# Antibody Fv design against a Parabacteroides pentapeptide repeat-containing protein

Target sequence: GKILSNFLLLRYLKKIFYNSVAELRVFKNCDLSNINLSGCGFYRVEFIGCKLTGTNFSESIFNHTTIRDCKGDYVIFSMSKLRNVSFNQCFLRGGGLDNCQFTNVEFEHCNLVEAEFHRTSLKGIDLTSSEIAGIRIGSIPGGELKGATVTSLQALDIARILGITIKD

Starting Fv, numbered sequentially along each chain (H: heavy, L: light): VH: EVKLQQSGAELVKPGASVKLSCTASGFDLTYYVMHWVKQRPGQGLEWIGRIYPKYNIIKYDPKFQGKATITVDMYSNIAYLRLTSLTSEDTAVYYCGREEIPGIIALWGAGTTVTVSS VL: DIELTQSPSSVPVTLGESVSISCRSSTSLVDDNGNNYLYWFLQRPGQSPQLLIYYASNRYSGVSDRFSGSGSGTDFTLRISRVEAGDFGVYYCLQDFDMYLTFGSGTKLEIK

Predicted starting complex, target first:
């Protein structure tokens, strides 16, 4: 059944991702909801149109990975090392992106509402095309948002995080 | 003031267990990765492992798997290192360290000396 | 298993002189963007470690500009200019390229 299929899929995926490979892996329209893929290596992987709701990617290494058109509300990337990773048109509401090392990470047209970024540097990250209302960070100034790029309207979202009431 | 206060020196017998504490002041341990490091007399630093309390994510160096247990009491804001089946090889100073952000471990406790003596 | 080998194991130095110490990794610590996951610490006698350099070449806040890190991939160098009395102790490199951290073997800086 479904439970057995997820177990076999998990075992297969963990075997692939623990091996050093130069080969591109493409996962289209897969349902990976709530499965545990923690501690894995994702090298030259594409997730396209996947359901990643609650998927546990904690303590993983991502290198040259594309996540596009995915629904990943409450996905967990905590403590992961993301190197050359692109999030495009993804739903990541409430996603755990805390305690991550980001190197060349892009967010384009993503829903990051209430996403967790505690202790993840967003230096050099362009957030201008994404929804950032309610993101959770540890401090302003000098914190996670130092060196990030936002729009003037998104500055209002940041002000609301500080508890400021905005009157229009 | 942001600091880590480690428990006092321990003199223990071979075969026993010991639990070392690292009390956080000025910040909430829940949201920080905490590391434990061992240093034998006259020797270098050895990484034991780390814990992220929010999701209880714990990783040990394989050399310490089964020897060390890392926990956090988020209510009391104390990180713990438990060492079991103590031998003379466990005689060392043990340090706790806090990650500021991944890879940057800049806040350290003063260390706890454990002496295993027959 | 990533090993870090430091050289020399010990170096005597005269106050005011400059010194370089080396850390060699068994595997490359650089990613495709040129970032190196190597760190330098100083442990003064009887003290806990003190972070000096992160990502191979960036000085941590409050660290003197007499300390500079360089290198990439497998070979890294820490340079200490105009050595002062407070600089002696043991210097350790650390890597966090994968999910396991490894300290180097250490280099003891002794003041003549």
């Amino acid at each position: 059944g479904k439970i057995l299929s997820n177990f076999l899929l998990l075992r297969y995926l963990k075997k692939i991702f623990y091996n050093s490979v130069a080969e591109l892996r493409v996962f289209k329209n897969c349902d990976l909801s709530n499965i545990n893929l923690s501690g894995c290596g994702f090298y030259r992987v594409e997730f396209i149109g996947c359901k990643l709701t609650g998927t546990n990617f904690s303590e993983s290494i991502f290198n040259h990975t594309t996540i596009r058109d995915c629904k990943g509300d409450y996905v967990i990337f905590s403590m992961s090392k993301l190197r050359n990773v692109s999030f495009n048109q993804c739903f990541l509401r409430g996603g755990g992106l805390d305690n991550c090392q980001f190197t060349n990470v892009e967010f384009e047209h993503c829903n990051l509402v209430e996403a967790e970024f505690h202790r993840t540097s967003l230096k050099g990250i362009d957030l201008t095309s994404s929804e950032i209302a309610g993101i959770r960070i540890g401090s302003i100034p000098g914190g996670e948002l130092k060196g990030a790029t936002v729009t003037s309207l998104q500055a209002l979202d940041i002000a609301r995080i500080l508890g400021i009431t905005i009157k229009d | 003031e942001v600091k880590l206060q480690q428990s006092g020196a321990e003199l223990v017998k071979p075969g026993a267990s010991v639990k070392l504490s690292c009390t956080a002041s000025g910040f909430d341990l829940t949201y920080y990765v905490m590391h434990w490091v061992k240093q034998r007399p006259g020797q270098g630093l050895e990484w034991i492992g780390r814990i992220y309390p929010k999701y209880n994510i714990i990783k040990y160096d394989p050399k310490f798997q089964g020897k060390a247990t890392i926990t956090v009491d988020m209510y009391s804001n104390i990180a713990y290192l438990r060492l079991t089946s103590l031998t003379s090889e466990d005689t060392a100073v043990y340090y706790c360290g806090r990650e500021e952000i991944p890879g940057i471990i800049a806040l350290w406790g003063a260390g706890t000396t454990v002496t295993v003596s027959s | 298993d990533i090993e870090l080998t430091q050289s020399p194991s010990s170096v005597p130095v005269t106050l005011g002189e400059s010194v370089s110490i080396s850390c060699r990794s068994s595997t490359s610590l650089v990613d495709d963007n040129g970032n190196n996951y190597l760190y330098w610490f100083l442990q003064r006698p009887g003290q806990s470690p003190q972070l000096l350099i992160y990502y191979a070449s960036n000085r941590y806040s409050g660290v003197s500009d007499r300390f500079s890190g360089s290198g990439s991939g497998t070979d890294f160098t820490l340079r200490i200019s105009r050595v002062e009395a407070g600089d002696f102790g043991v210097y350790y490199c650390l890597q966090d390229f994968d999910m396991y951290l490894t300290f180097g073997s250490g280099t003891k800086l002794e003041i003549k």

All structures and binding outcomes here were computed, and none came from an assay.

## CDR-H1, CDR-H2 and the light-chain loops

The first mutant combined H:p.Tyr31Phe and H:p.Tyr52His. H:Tyr31 had grazed target Asn99 and Arg119, while H:Tyr52 had packed against target Met79, Asp98 and Asn99, hydrogen-bonding to the latter two. The pair on the target: probable severe impairment. No reliable complex was modelled. Histidine may have lacked the reach of the tyrosine hydroxyl, though either change could have been responsible.

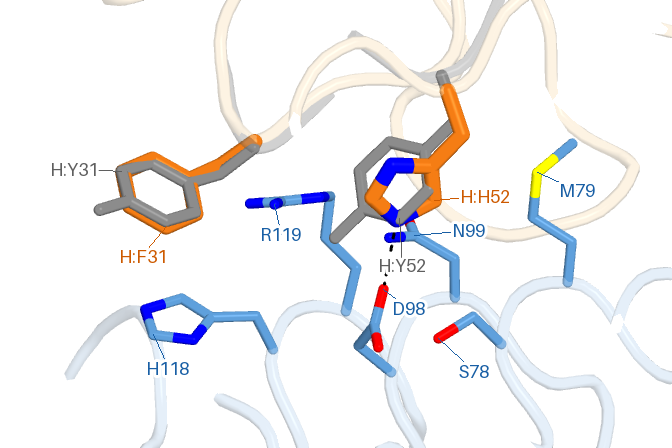
H:p.Tyr52His and H:p.Tyr31Phe near target Met79, Asp98, Asn99 and Arg119, with old side chains gray, new ones orange and target residues blue. Only one of the repeated predictions is pictured each time, with dashes for its possible hydrogen bonds; some don't hold up in repeat predictions, and the text doesn't count them.

Next, H:p.Tyr52Leu replaced the same tyrosine, and H:p.Tyr32Phe altered a ring that had rested on target Arg119. The annotation read: probably a worse binder. H:Phe32 kept its contact, but H:Leu52 retained only target Met79. Losing the hydrogen bonds to Asp98 and Asn99 was the likeliest cause, since leucine has no polar group to offer.

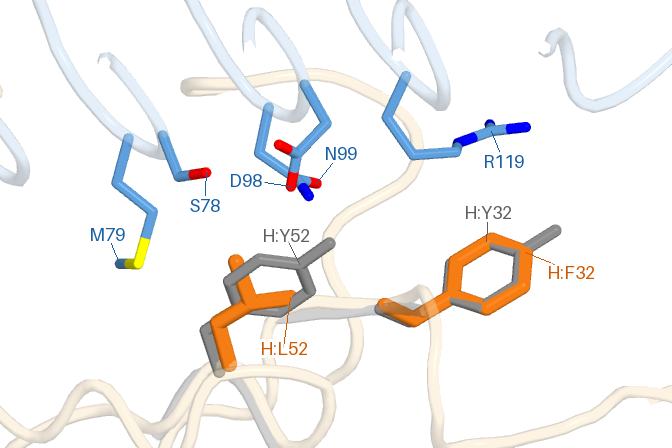
H:p.Tyr52Leu and H:p.Tyr32Phe with target Met79, Asp98, Asn99 and Arg119.

H:p.Tyr31Asp revisited the lightly engaged H:Tyr31, alongside L:p.Tyr37His. L:Tyr37 had hydrogen-bonded to target Arg83 and Thr103 and packed against Arg83 and Gln101. In terms of predicted binding, the mutant was a long step backward from the incumbent, still the starting design. It gave no dependable pose. A smaller ring at L:37 plausibly could not span those partners, but the new aspartate could also have contributed.

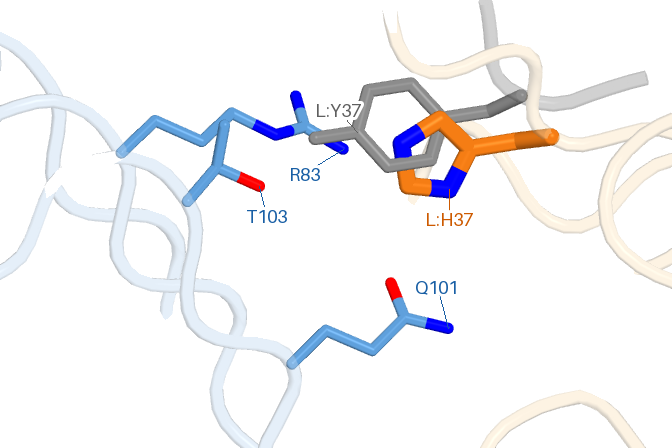
L:p.Tyr37His with target Arg83, Gln101 and Thr103.

L:p.Asp31Trp and L:p.Phe97Ile followed. L:Asp31 had brushed target Arg83 and Thr103, and L:Phe97 had held Arg83 through packing and a backbone hydrogen bond. These changes on the target: probable wash. L:Ile97 let go of Arg83, while L:Trp31 made a backbone hydrogen bond to it and leaned on target Ile61. One loop seemed to compensate for the other, and neither change was kept.

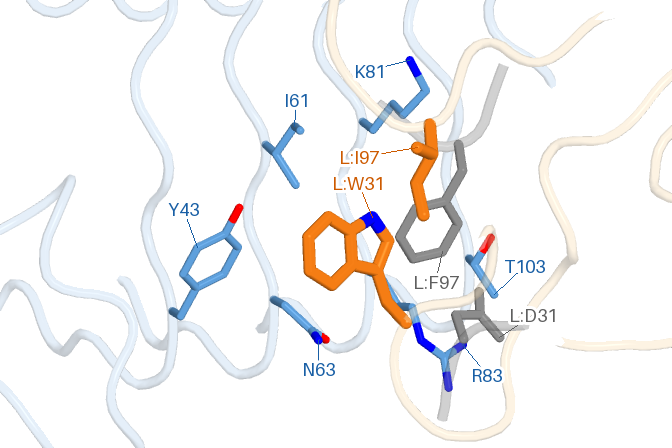
L:p.Asp31Trp and L:p.Phe97Ile near target Ile61, Lys81 and Arg83.

H:p.Ile57Thr came with L:p.Asn33Gly. H:Ile57 had lain against target Glu59 and Met79; L:Asn33 had hydrogen-bonded to target Asn84 and touched Thr103. The mutant was annotated as probably a much worse binder. No trustworthy pose emerged. Trimming side chains at both ends of the interface may have removed too much support, and glycine could also have loosened CDR-L1.

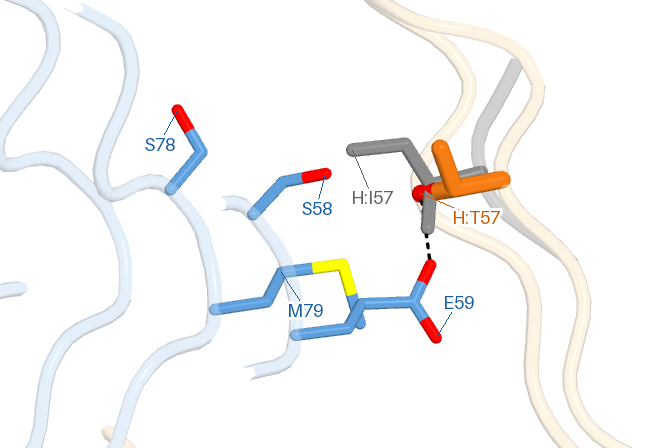
H:p.Ile57Thr with target Glu59 and Met79.

## Around target Asn99 and Arg119

H:p.Tyr31Trp and H:p.Lys59Thr changed two peripheral residues, the tyrosine beside target Asn99 and Arg119 and a lysine that had skimmed target Glu59. For binding, this was predicted to be a large step backward. Yet H:Trp31 packed against target Glu116 and His118, and H:Thr59 hydrogen-bonded to Glu59. Although L:Asp32 lost its packing on target His64, the contacts did not explain so large a decline.

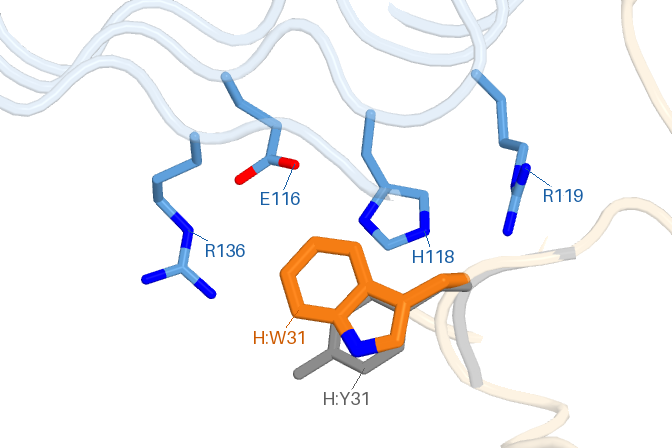
H:p.Tyr31Trp with target Glu116, His118 and Arg119.

H:p.Tyr52Met, at the tyrosine bonded to target Asp98 and Asn99, was paired with H:p.Pro102Thr. H:Pro102 had sat against target Asn99, Cys100 and Gln101. The pair on the target: probable severe impairment. The complex could not be placed with confidence. Methionine, like histidine and leucine, lacked tyrosine's long, hydroxyl-tipped ring, and removing proline may have relaxed the shape of CDR-H3.

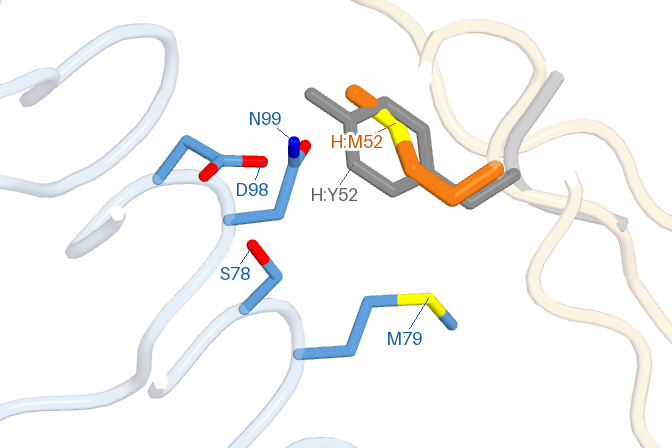
H:p.Tyr52Met with target Met79, Asp98 and Asn99.

H:p.Tyr32Trp and H:p.Glu100Asp both faced target Arg119, which the tyrosine had packed against and the glutamate had only grazed. The annotation: probably a neutral change. Both replacements behaved like their predecessors, although H:Ile101 lost contact with Arg119. The flexible arginine apparently accommodated a larger ring without rewarding it.

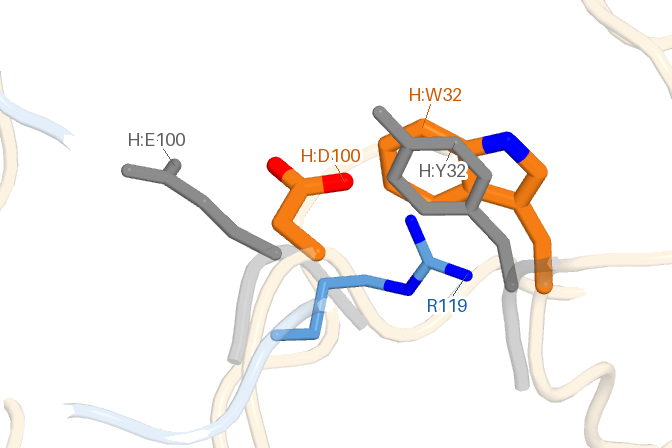
H:p.Tyr32Trp and H:p.Glu100Asp beside target Arg119.

H:p.Tyr32Asn took the ring away from target Arg119, while L:p.Asn33Tyr replaced the hydrogen-bond partner of target Asn84. In modelled binding, the mutant fell far behind the incumbent. H:Asn32 hydrogen-bonded to Arg119, but both it and H:Ile101 lacked packing there. L:Tyr33 spread over target Asn84, Thr103 and Asn104, bonding to Asn104 instead of Asn84. Asparagine may have been too short at H:32, or tyrosine too bulky at L:33.

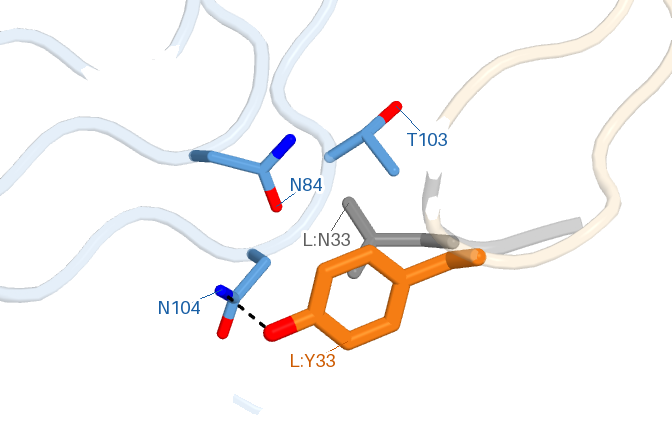
L:p.Asn33Tyr with target Asn84, Thr103 and Asn104.

## CDR-H2 and CDR-L3

H:p.Tyr55Arg was tried with L:p.Leu101Tyr. H:Tyr55 had packed against target Ser78, and L:Leu101 had made no lasting target contact. These changes on the target: probable improvement. H:Arg55 packed against target Ile76, hydrogen-bonded to Ser78 and formed salt bridges with Asp98 and Glu116; H:Lys59 also gained a salt bridge to target Glu59. A long cation suited this acidic patch and was the likelier contributor, although an indirect effect of L:Tyr101, still out of contact, could not be excluded. Both changes were carried into the new incumbent.

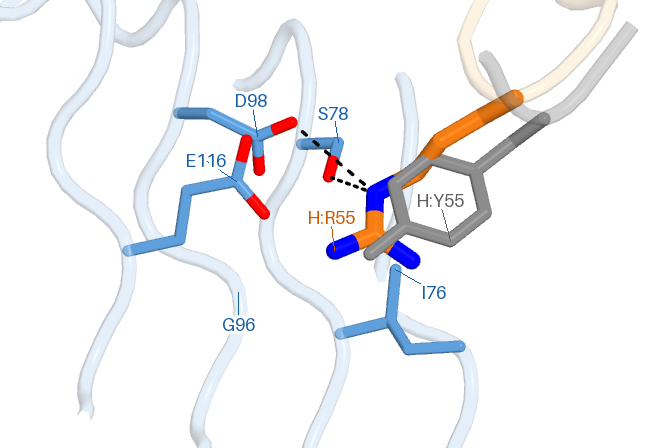
H:p.Tyr55Arg with target Ile76, Ser78, Asp98 and Glu116.

The reversion H:p.Arg55Tyr, at the residue bridging target Asp98 and Glu116, accompanied L:p.Met99Phe. L:Met99 had packed against target Glu59, Ile61 and Lys81. The mutant was annotated as probably a much worse binder. H:Tyr55 packed only on target Ser78, and L:Phe99 kept Ile61 but shifted toward target Gly39 and Cys40. The lost salt bridges probably mattered, and the rigid ring may have fitted poorly where methionine could bend.

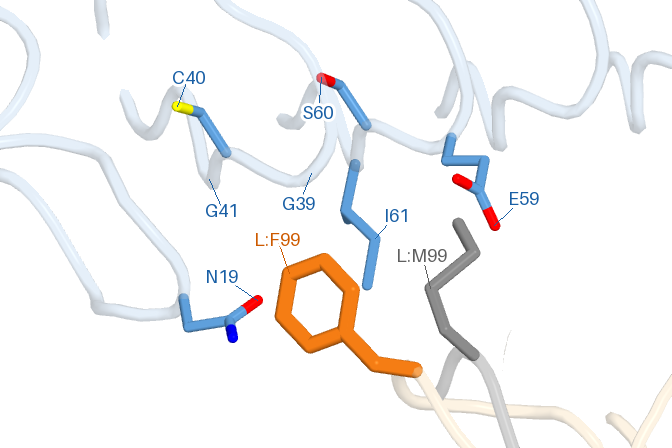
L:p.Met99Phe with target Gly39, Cys40, Glu59 and Ile61.

H:p.Arg55Thr again replaced the bridging arginine, now with L:p.Asp98Gly, whose aspartate had brushed target Ile61 and Lys81. In terms of expected binding, this was a major step backward from the incumbent. H:Thr55 scarcely reached target Ser78. L:Gly98 made a backbone hydrogen bond to Lys81, but L:Met99 lost its packing on target Glu59 and Lys81. H:Lys54 picked up target Asp98 without rescuing the mutant. Both the missing arginine and a disturbed CDR-L3 were plausible causes.

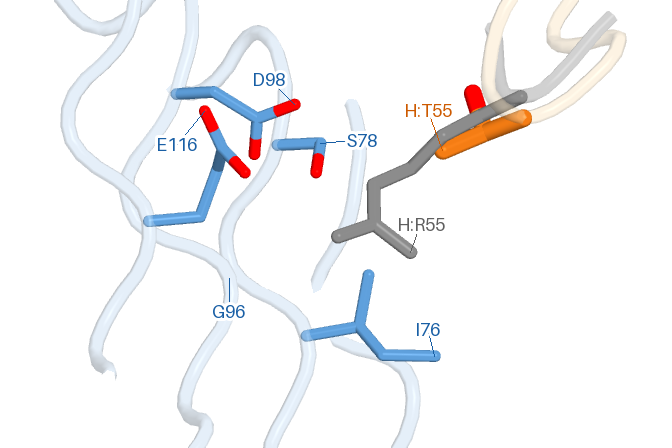
H:p.Arg55Thr with target Ser78, Asp98 and Glu116.

## The rim and the flanking loops

H:p.Tyr32Gln was combined with L:p.Tyr55Ser. In the incumbent, H:Tyr32 had both packed against and hydrogen-bonded to target Arg119, while L:Tyr55 had grazed target Gln101. The pair on the target: probable wash. H:Gln32 preserved both interactions, suggesting that reach mattered more than aromaticity there. L:Ser55 fell out of contact and H:Lys54 lost target Glu116, with no evident net cost.

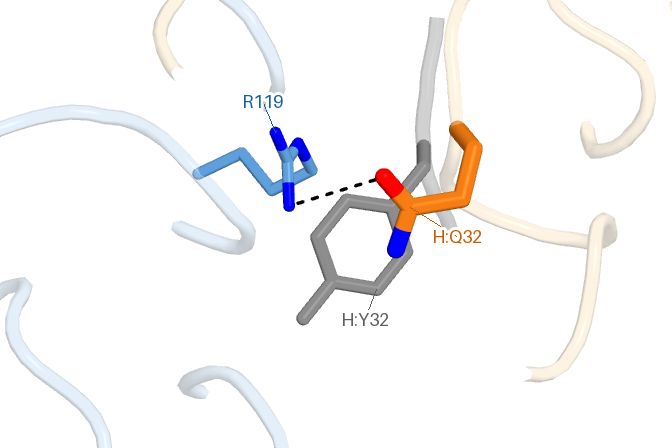
H:p.Tyr32Gln beside target Arg119.

L:p.Tyr55Ser, at the edge of target Gln101, appeared again with H:p.Ile58Arg, whose isoleucine had only skimmed target Glu59. The annotation read: probably a neutral change. H:Arg58 formed no salt bridge, H:Lys59 lost its own to Glu59, and L:Ser55 again made no lasting contact. Added positive charge seemed of little use where it could not engage an acid.

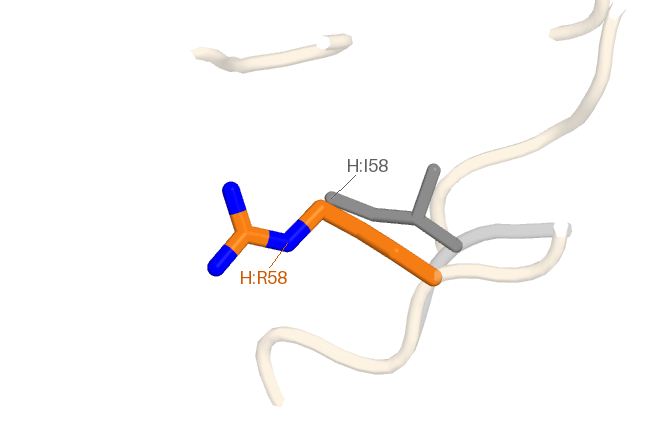
H:p.Ile58Arg, with no target residue near enough to draw.

H:p.Ile57His and L:p.Phe97Glu replaced an isoleucine lying on target Glu59 and Met79 and the ring on target Arg83. For predicted binding, this was neither a gain nor a loss. H:His57 kept only Glu59, while L:Glu97 retained the backbone hydrogen bond and traded packing for a salt bridge with Arg83. The new charge pair may have offset the lost hydrophobic contacts. The incumbent stood.

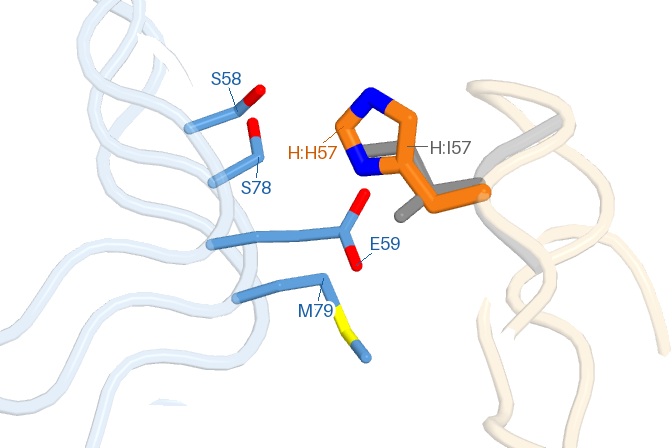
H:p.Ile57His with target Glu59 and Met79.

L:p.Tyr37His returned, this time with L:p.Tyr55Arg. L:Tyr37 had packed against target Arg83 and Gln101 and hydrogen-bonded to Thr103; L:Tyr55 had brushed Gln101. These changes on the target: probable impairment. L:His37 lost the hydrogen bond and most of the packing, L:Arg55 stayed marginal, and H:Arg55 lost its bridge to target Glu116. As in the earlier L:His37 mutant, the shorter ring was the natural suspect.

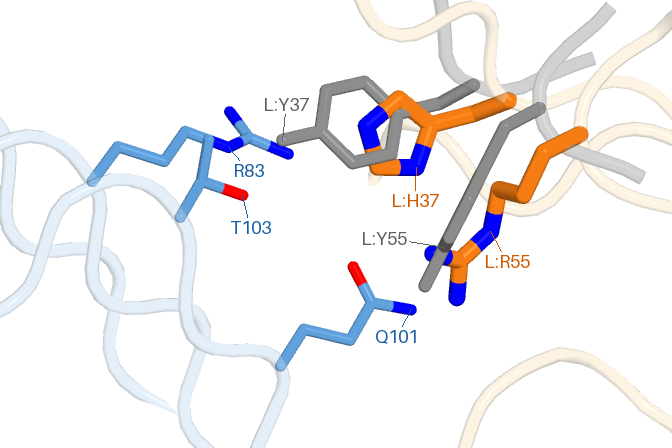
L:p.Tyr37His and L:p.Tyr55Arg with target Arg83, Gln101 and Thr103.

H:p.Glu99Gln was paired with L:p.Met99Leu. H:Glu99 had made no persistent target contact, and L:Met99 had lain against target Glu59, Ile61 and Lys81. The mutant was annotated as probably a better binder. H:Gln99 lightly touched target Asn99, and L:Leu99 kept Glu59 and Ile61. H:Tyr32 lost its hydrogen bond to target Arg119, and H:Lys59 its bridge to Glu59, so the contacts did not explain the gain. Neutralizing a possibly buried charge or using a less flexible hydrophobic residue might have helped. Both changes were kept.

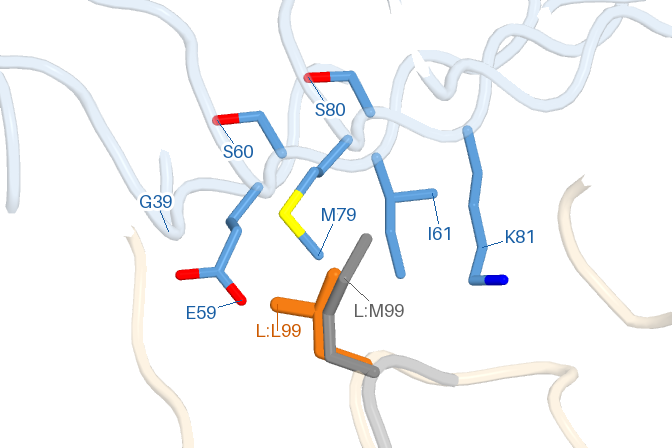
L:p.Met99Leu with target Glu59, Ile61 and Lys81.

## The whole interface

The best design carried H:p.Tyr55Arg, H:p.Glu99Gln, L:p.Met99Leu and L:p.Leu101Tyr. It had a confidently modelled interface and was predicted to bind far better than the start.

Final sequence: VH: EVKLQQSGAELVKPGASVKLSCTASGFDLTYYVMHWVKQRPGQGLEWIGRIYPKRNIIKYDPKFQGKATITVDMYSNIAYLRLTSLTSEDTAVYYCGRQEIPGIIALWGAGTTVTVSS VL: DIELTQSPSSVPVTLGESVSISCRSSTSLVDDNGNNYLYWFLQRPGQSPQLLIYYASNRYSGVSDRFSGSGSGTDFTLRISRVEAGDFGVYYCLQDFDLYYTFGSGTKLEIK

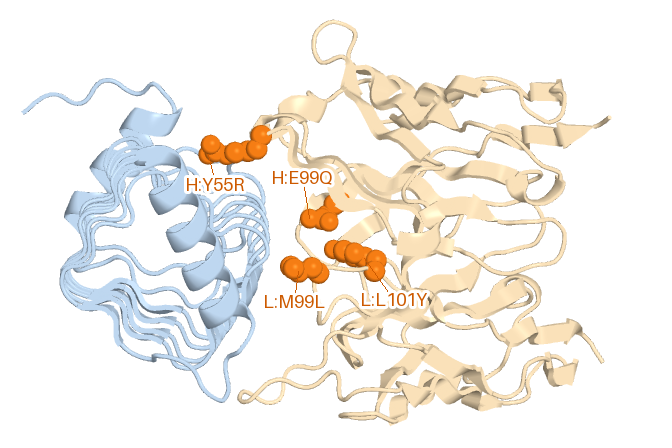
The final complex, with the target pale blue, the binder pale orange and side chains that differ from the start as orange spheres.

The predictions favored tyrosine at H:52, covering target Met79 and bonding to Asp98 and Asn99, and at L:37, spanning target Arg83, Gln101 and Thr103. They also favored long cations facing the target's acids: in the final model H:Arg55 paired with Asp98, H:Lys54 with Glu116 and H:Arg50 with Glu59. The last of these was never varied, nor were H:Lys54 and L:Asp96, which paired with target Lys81. The preferred combination included an aliphatic residue at L:99 against target Ile61 and a neutral amide at H:99.

H:32 appeared to need enough length to pack on target Arg119, with tyrosine, tryptophan or glutamine all serving, while L:55, L:97 and H:58 tolerated the changes in the neutral mutants. The predictions argued against replacing H:Tyr52, L:Tyr37 or H:Arg55, and more tentatively against altering H:Tyr31, L:Asn33 or H:Pro102, or placing a ring at L:99. Because every change came paired, these preferences remained inferences, and extra contacts alone did not ensure better predicted binding.